Interviewer: What surface of the target does the binder cover?

Designer: Mostly two loop stretches and the start of a helix, on a chemokine interleukin-8-like domain-containing protein from eels (Anguilliformes). The binder is a nanobody. Every structure and outcome here is a computed prediction, and no affinity has been measured.

Interviewer: The target sequence is: MHNIWKCTMLVILLACGITAQLSKLRRPNKGTISCCQSVSKMPITYGVTGYKQQKANGRCVDAIIFYTEKGEVCSHPEAHWVKKKMNEVPMIP

The starting nanobody, our initial template, is: QVQLQESGGGLVQAGGSLRLSCTYSGQTSSIAGLGWFRQAPGKERETVATIDTVADSTQYADAVKGRFTISRDNAKDTVYLEMNSLKPEDTAVYYCASLGDDNPEYTFTNWGQGTQVTVSS

Co-folded model of the target and the binder:
Amino acid sequence: MHNIWKCTMLVILLACGITAQLSKLRRPNKGTISCCQSVSKMPITYGVTGYKQQKANGRCVDAIIFYTEKGEVCSHPEAHWVKKKMNEVPMIP
Amino acid sequence: QVQLQESGGGLVQAGGSLRLSCTYSGQTSSIAGLGWFRQAPGKERETVATIDTVADSTQYADAVKGRFTISRDNAKDTVYLEMNSLKPEDTAVYYCASLGDDNPEYTFTNWGQGTQVTVSS
């Protein structure tokens, strides 16, 4: 009984991957991006190793680019979680 | 905080259509995502559709793809669920919810009171 529940909770974290995938409206960019042309306020719930800042220029927008275990993620500079995460990981030049 | 109010629920025949509305107010600039959820009697609440408020990307549960559409009107602080080709199994209480930009998890924490949708066979 407890193992079924915990397996459901752990499989729900992976297969709450279904709910989390539905709740993760924004996917990390696959491969290298030249710049962020759009951003999201959605949180990153997986490992983050650093960030860089992008200033608006042409079609590129103001963004915080997080380096994550799933790729680069274009984040809104004004989101509260983003400001907090920037204090937790190094800026990468 | 964010307040949410659903409207537009009711009784509809199978094959029919219904549009739900949800107005949101309060600290709306802190909203990262909005969603529609539903709970049928004796069942767990499930995700129906979600939308990113900046990127406008959407996701849908498999059971509703091609039949339901989430959209929003930012000028009216309103998110919609347009429901077409309704089936009796779509009968549930539908909830609007928001995900805040200070939430470190994909957890919708602000909820409306719900609106009943009943699809008769």

Numbering runs sequentially along each chain, without an antibody scheme. What does Asp52Tyr do in the binder's CDR2?

Designer: Asp52 hydrogen-bonds to target Ser40 and rests against Met42. With tyrosine, predicted binding is far weaker. No reliable pose emerges; the ring probably cannot fit where the small carboxylate makes its bond.

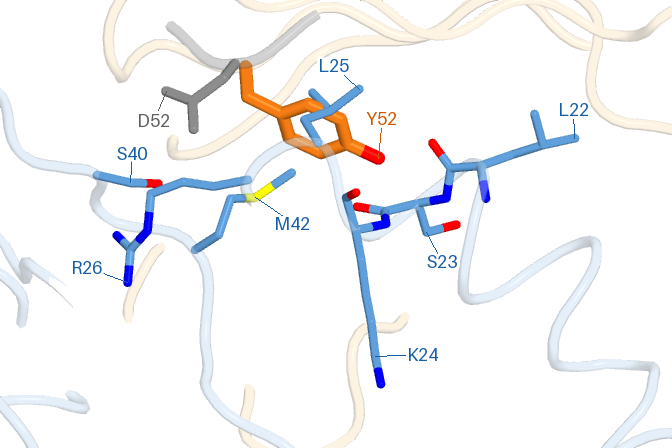
Asp52Tyr overlaid on the template's pose near target Ser40 and Met42, with the old side chain gray, the new one orange and target residues blue. Each close-up shows one of several predicted models, with close polar atoms joined by dashes; the text counts only contacts that most of the models share.

Interviewer: And Gly100Arg, in CDR3?

Designer: Gly100 has no consistent contact with the target. The mutant underperforms in silico and cannot be placed with confidence. No lost contact explains that, though arginine might disturb the loop in this template.

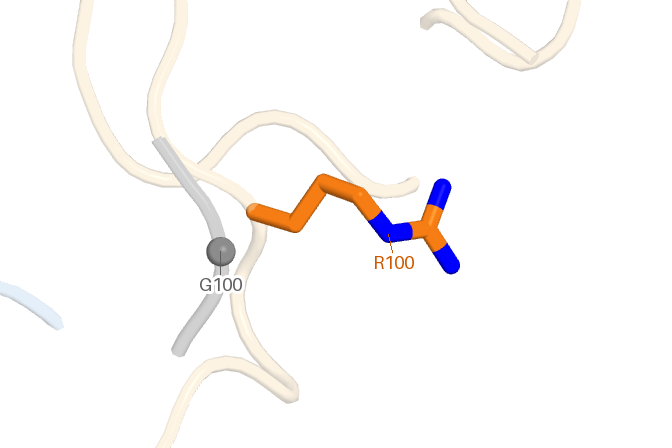
Gly100Arg, with no target residue near enough to draw.

Interviewer: What about Val54Met, in CDR2?

Designer: Val54 sits against target Val39, Lys41 and His76. Predicted binding is essentially unchanged. Methionine meets the same residues, while the pose shifts and binder Tyr106 loses target Thr45. This spot seems to accept a longer side chain without rewarding it.

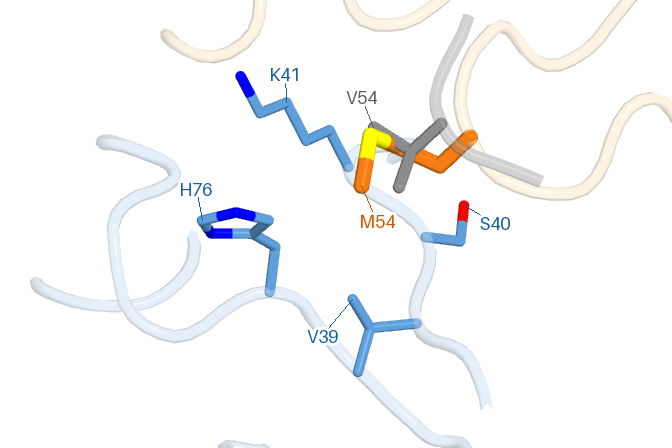
Val54Met beside target Val39, Ser40, Lys41 and His76.

Interviewer: How does Asp101Gly fare?

Designer: Asp101, in CDR3, lies against target Lys41, Ala79 and His80, hydrogen-bonds to His80, and pairs its backbone with that of Trp81. This mutant underperforms badly in silico, with no dependable pose. Glycine removes the side chain and probably loosens the backbone too.

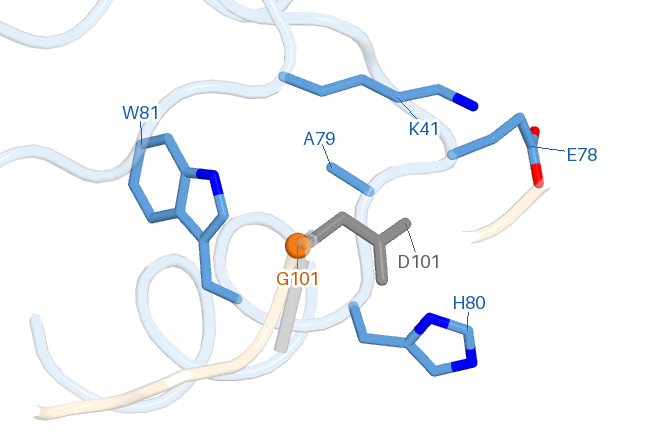
Asp101Gly overlaid on the template's pose, near target Lys41, Ala79, His80 and Trp81.

Interviewer: And Asp101Glu?

Designer: It keeps the charge of the aspartate that bonds to target His80, adding a methylene. Predicted binding is much weaker, and the pose is again uncertain. Charge alone seems insufficient; the carboxylate probably needs aspartate's exact reach.

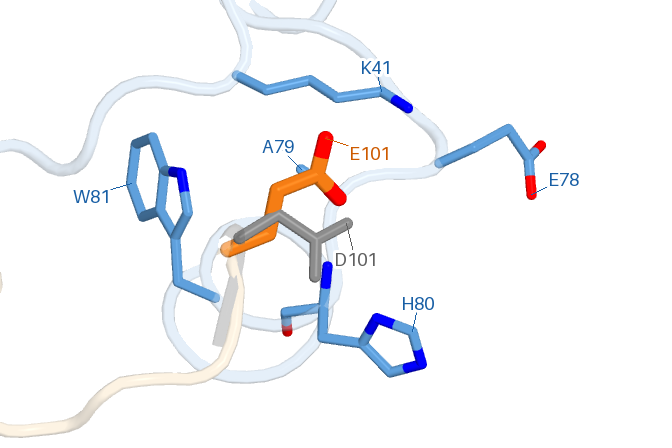
Asp101Glu overlaid on the template's pose, near target Lys41, Ala79, His80 and Trp81.

Interviewer: What happens with Ser57Asn?

Designer: Ser57, in CDR2, hydrogen-bonds to the backbone of target Leu25. The mutant performs about like the template in silico. Asparagine finds no lasting contact, the pose moves, and binder Tyr106 stops packing against target Pro43 and Thr45. Those contacts appear dispensable.

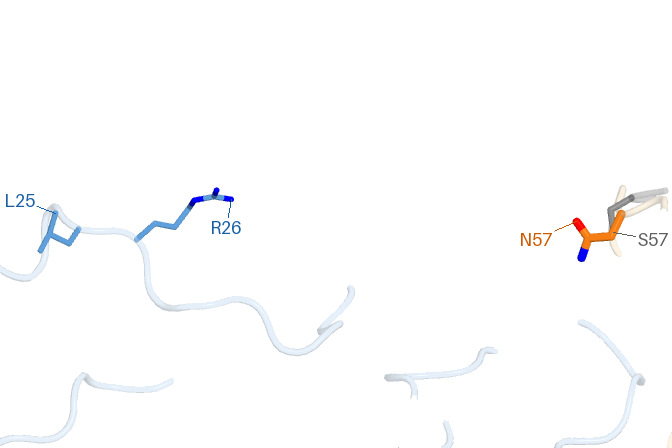
Ser57Asn near target Leu25 and Arg26.

Interviewer: What does Tyr106Gly do?

Designer: Tyr106, in CDR3, covers target Met42, Pro43 and Thr45 and hydrogen-bonds to the Pro43 backbone. With glycine, predicted binding is stronger, and this becomes the template. Gly106 only grazes Pro43 and Thr45, and the pose shifts. Perhaps the ring holds the binder in a less favorable position: a residue can make many contacts without helping.

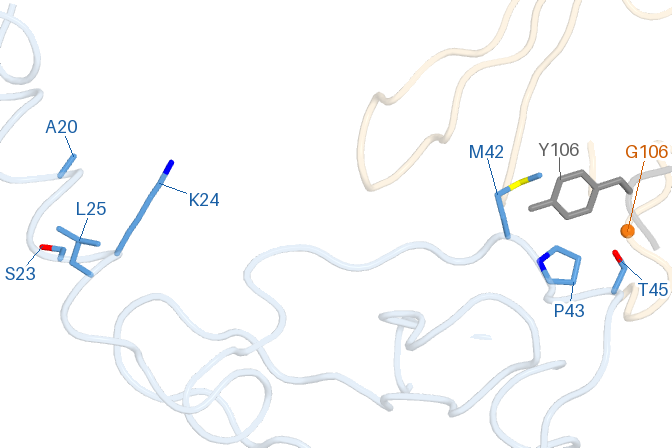
Tyr106Gly beside target Met42, Pro43 and Thr45.

Interviewer: And Leu99Asp with Pro104Leu?

Designer: Both are in CDR3. Leu99 leans on target Met42 and Pro43, while Pro104 brushes Pro43, Ile44 and Thr45. The pair underperforms by a wide margin in silico and yields no trustworthy pose. A charge against a nonpolar patch could be costly, as could losing proline's rigidity, but the effects cannot be separated.

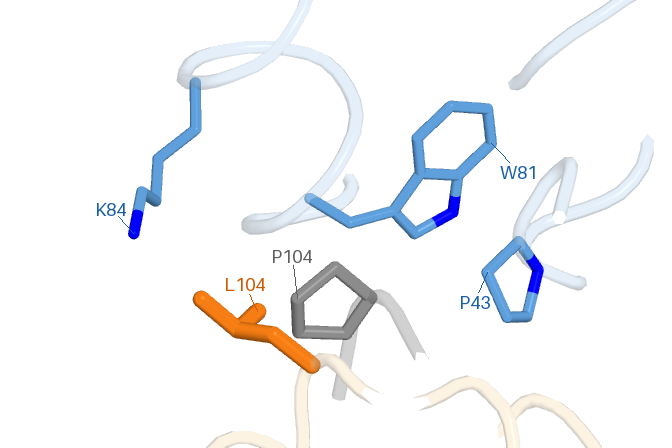
Pro104Leu overlaid on the template's pose, near target Pro43, Trp81 and Lys84.

Interviewer: What about Gly100Arg on this template?

Designer: Gly100 still makes no regular contact. This time predicted binding hardly changes, so the template stays. Arginine just skims target Pro43. Its earlier cost apparently depends on context, perhaps on having Tyr106 in the same loop.

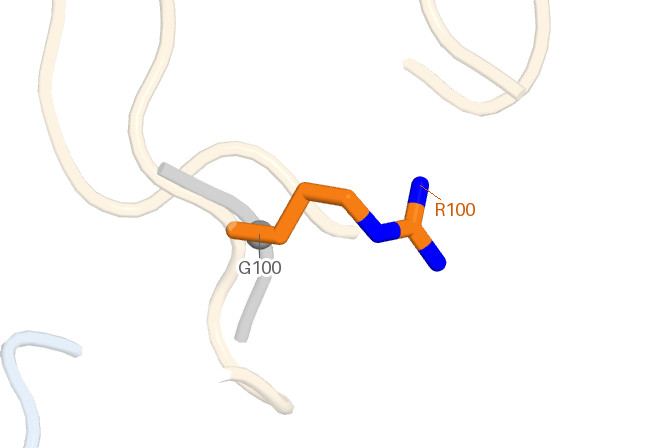
Gly100Arg in the Gly106 template, with no target residue near enough to draw.

Interviewer: And Ser30Phe together with Gly100Arg?

Designer: Neither Ser30, in CDR1, nor Gly100 touches the target consistently. The mutant outperforms the template in silico, and both replacements carry forward. Phe30 lies against target His80, while Arg100 again only skims Pro43. Since arginine alone is neutral here, the gain probably comes from phenylalanine meeting the histidine ring, though the two replacements might cooperate.

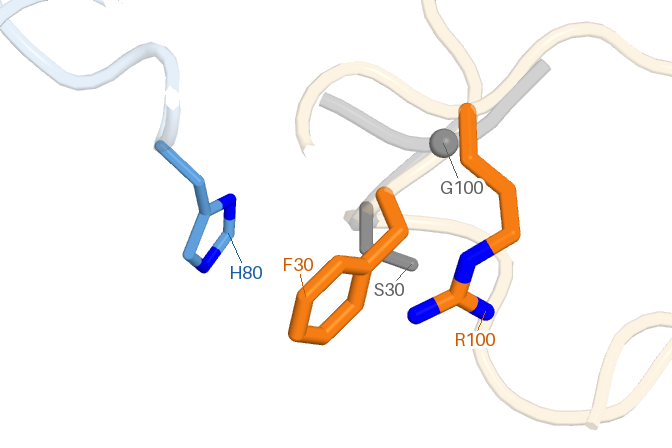
Ser30Phe and Gly100Arg, with target His80.

Interviewer: What does Ile31Ser do, next door in CDR1?

Designer: Ile31 only grazes target Lys41. Predicted binding is weaker with serine. It grazes Lys41 too, so the contacts offer no explanation; isoleucine may support the loop's shape.

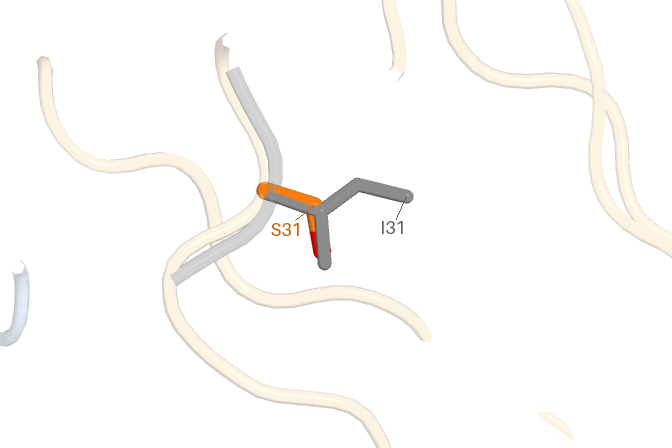
Ile31Ser, with no target residue near enough to draw.

Interviewer: How about Asp102Tyr with Asn103Ser?

Designer: In CDR3, Asp102 lightly touches target His80, and Asn103 lightly touches Pro43. In silico, the mutant underperforms severely. Tyr102 brushes His80 and Trp81, and Ser103 brushes Pro43, which hardly accounts for such a drop. Either replacement might disturb the loop beside binder Asp101.

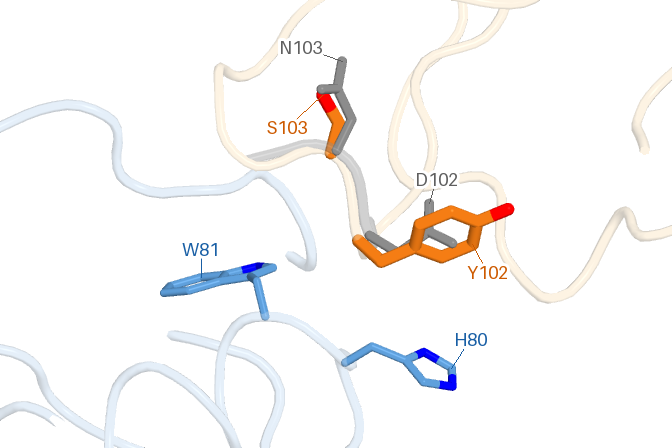
Asp102Tyr and Asn103Ser, with target His80 and Trp81.

Interviewer: And Ser29Arg with Asp101Ile?

Designer: Ser29, in CDR1, makes a backbone hydrogen bond to target Lys41. Asp101 retains its contacts and now also bonds to the target's His80 backbone. Predicted binding is far weaker, with no credible pose. Isoleucine's side chain cannot hydrogen-bond, which fits the other losses at 101, but arginine near a target lysine could contribute.

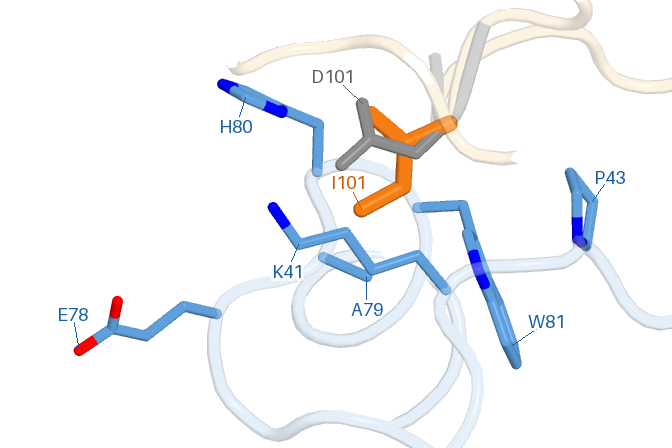
Asp101Ile overlaid on the template's pose, near target Lys41, Ala79, His80 and Trp81.

Interviewer: What happens with Phe30Lys?

Designer: Phe30 rests on target His80. The lysine mutant underperforms sharply in silico, and its placement is unreliable. Earlier templates manage with serine here, so beyond losing the ring, adding a positive charge near His80 may do harm.

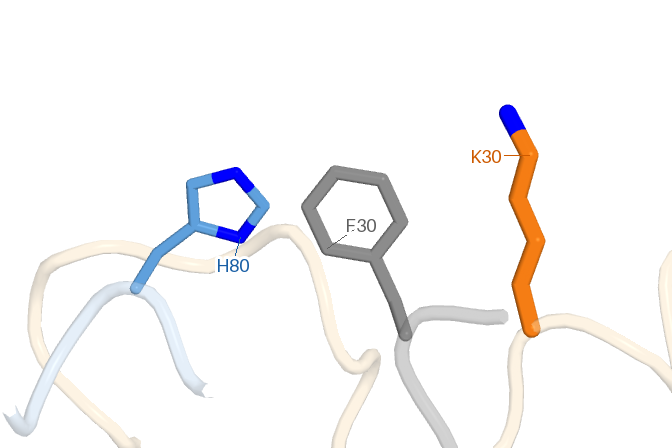
Phe30Lys beside target His80.

Interviewer: And Gly33Ser?

Designer: Gly33, at the end of CDR1, has only a glancing contact with target Met42. Predicted binding is stronger, making this mutant the template. Serine's contact is just as faint, so the interface doesn't explain the gain; it may stiffen the loop.

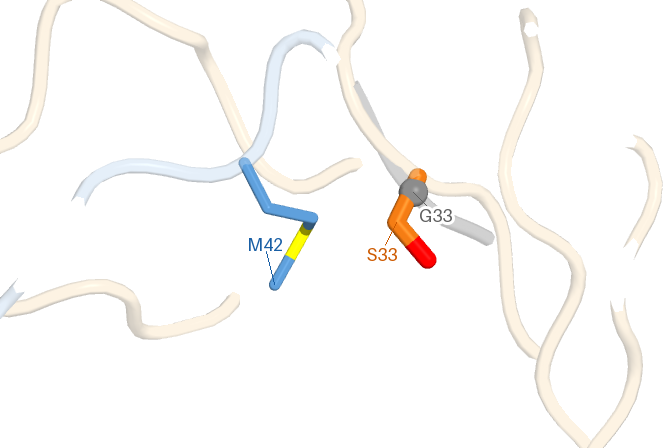
Gly33Ser beside target Met42.

Interviewer: What about Val54Ala?

Designer: Val54 still nestles against target Val39, Lys41 and His76. The mutant is about level with the template in silico and is not carried forward. Alanine meets target Ser40 instead, and binder Ala55 gains a backbone-to-backbone hydrogen bond with target Val39, possibly offsetting the lost packing.

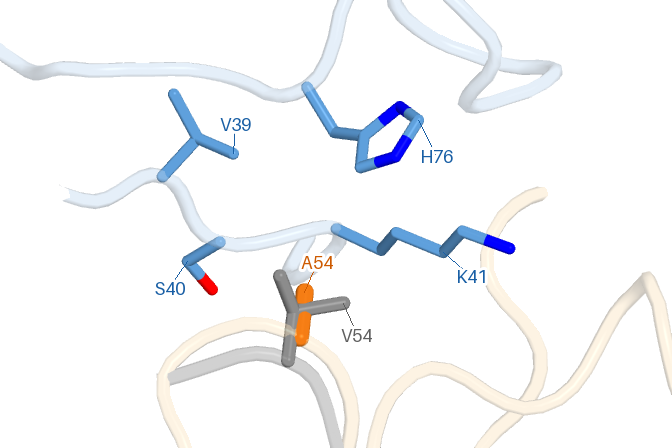
Val54Ala beside target Val39, Ser40, Lys41 and His76.

Interviewer: Which design is best overall?

Designer: The one carrying Ser30Phe, Gly33Ser, Gly100Arg and Tyr106Gly. Its predicted binding is far stronger than the starting nanobody's, and its interface is modelled with confidence.

Its sequence is: QVQLQESGGGLVQAGGSLRLSCTYSGQTSFIASLGWFRQAPGKERETVATIDTVADSTQYADAVKGRFTISRDNAKDTVYLEMNSLKPEDTAVYYCASLRDDNPEGTFTNWGQGTQVTVSS

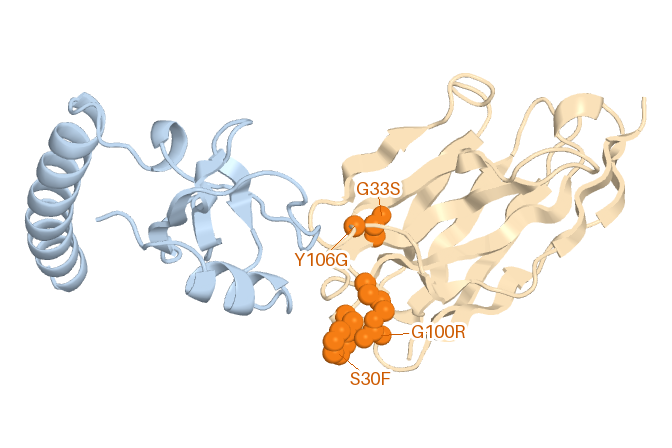
The whole final complex, with the target pale blue, the binder pale orange and side chains that differ from the start as orange spheres.

Interviewer: So what does this target want from a binder?

Designer: The predictions favor a grip on the target's Val39 to Pro43 loop and on Ala79 to Trp81. They favor aspartate at binder position 101, bonding to His80 and pairing backbones with Trp81, and an aromatic ring at 30 against His80. Asp52 supplies a compact hydrogen-bonding partner for target Ser40. Binder Ala32 and Leu99 give nonpolar cover to target Met42, and Ser29 makes a backbone bond to target Lys41.

Around that core, they favor isoleucine at binder position 31, serine at 33 and glycine at 106, while 54 accepts nonpolar side chains of varied size. They argue against tyrosine at 52, lysine at 30, and shortening or lengthening Asp101. The paired replacements at 99 and 104, and at 102 and 103, are also best avoided, although which member of each pair does the damage is unresolved.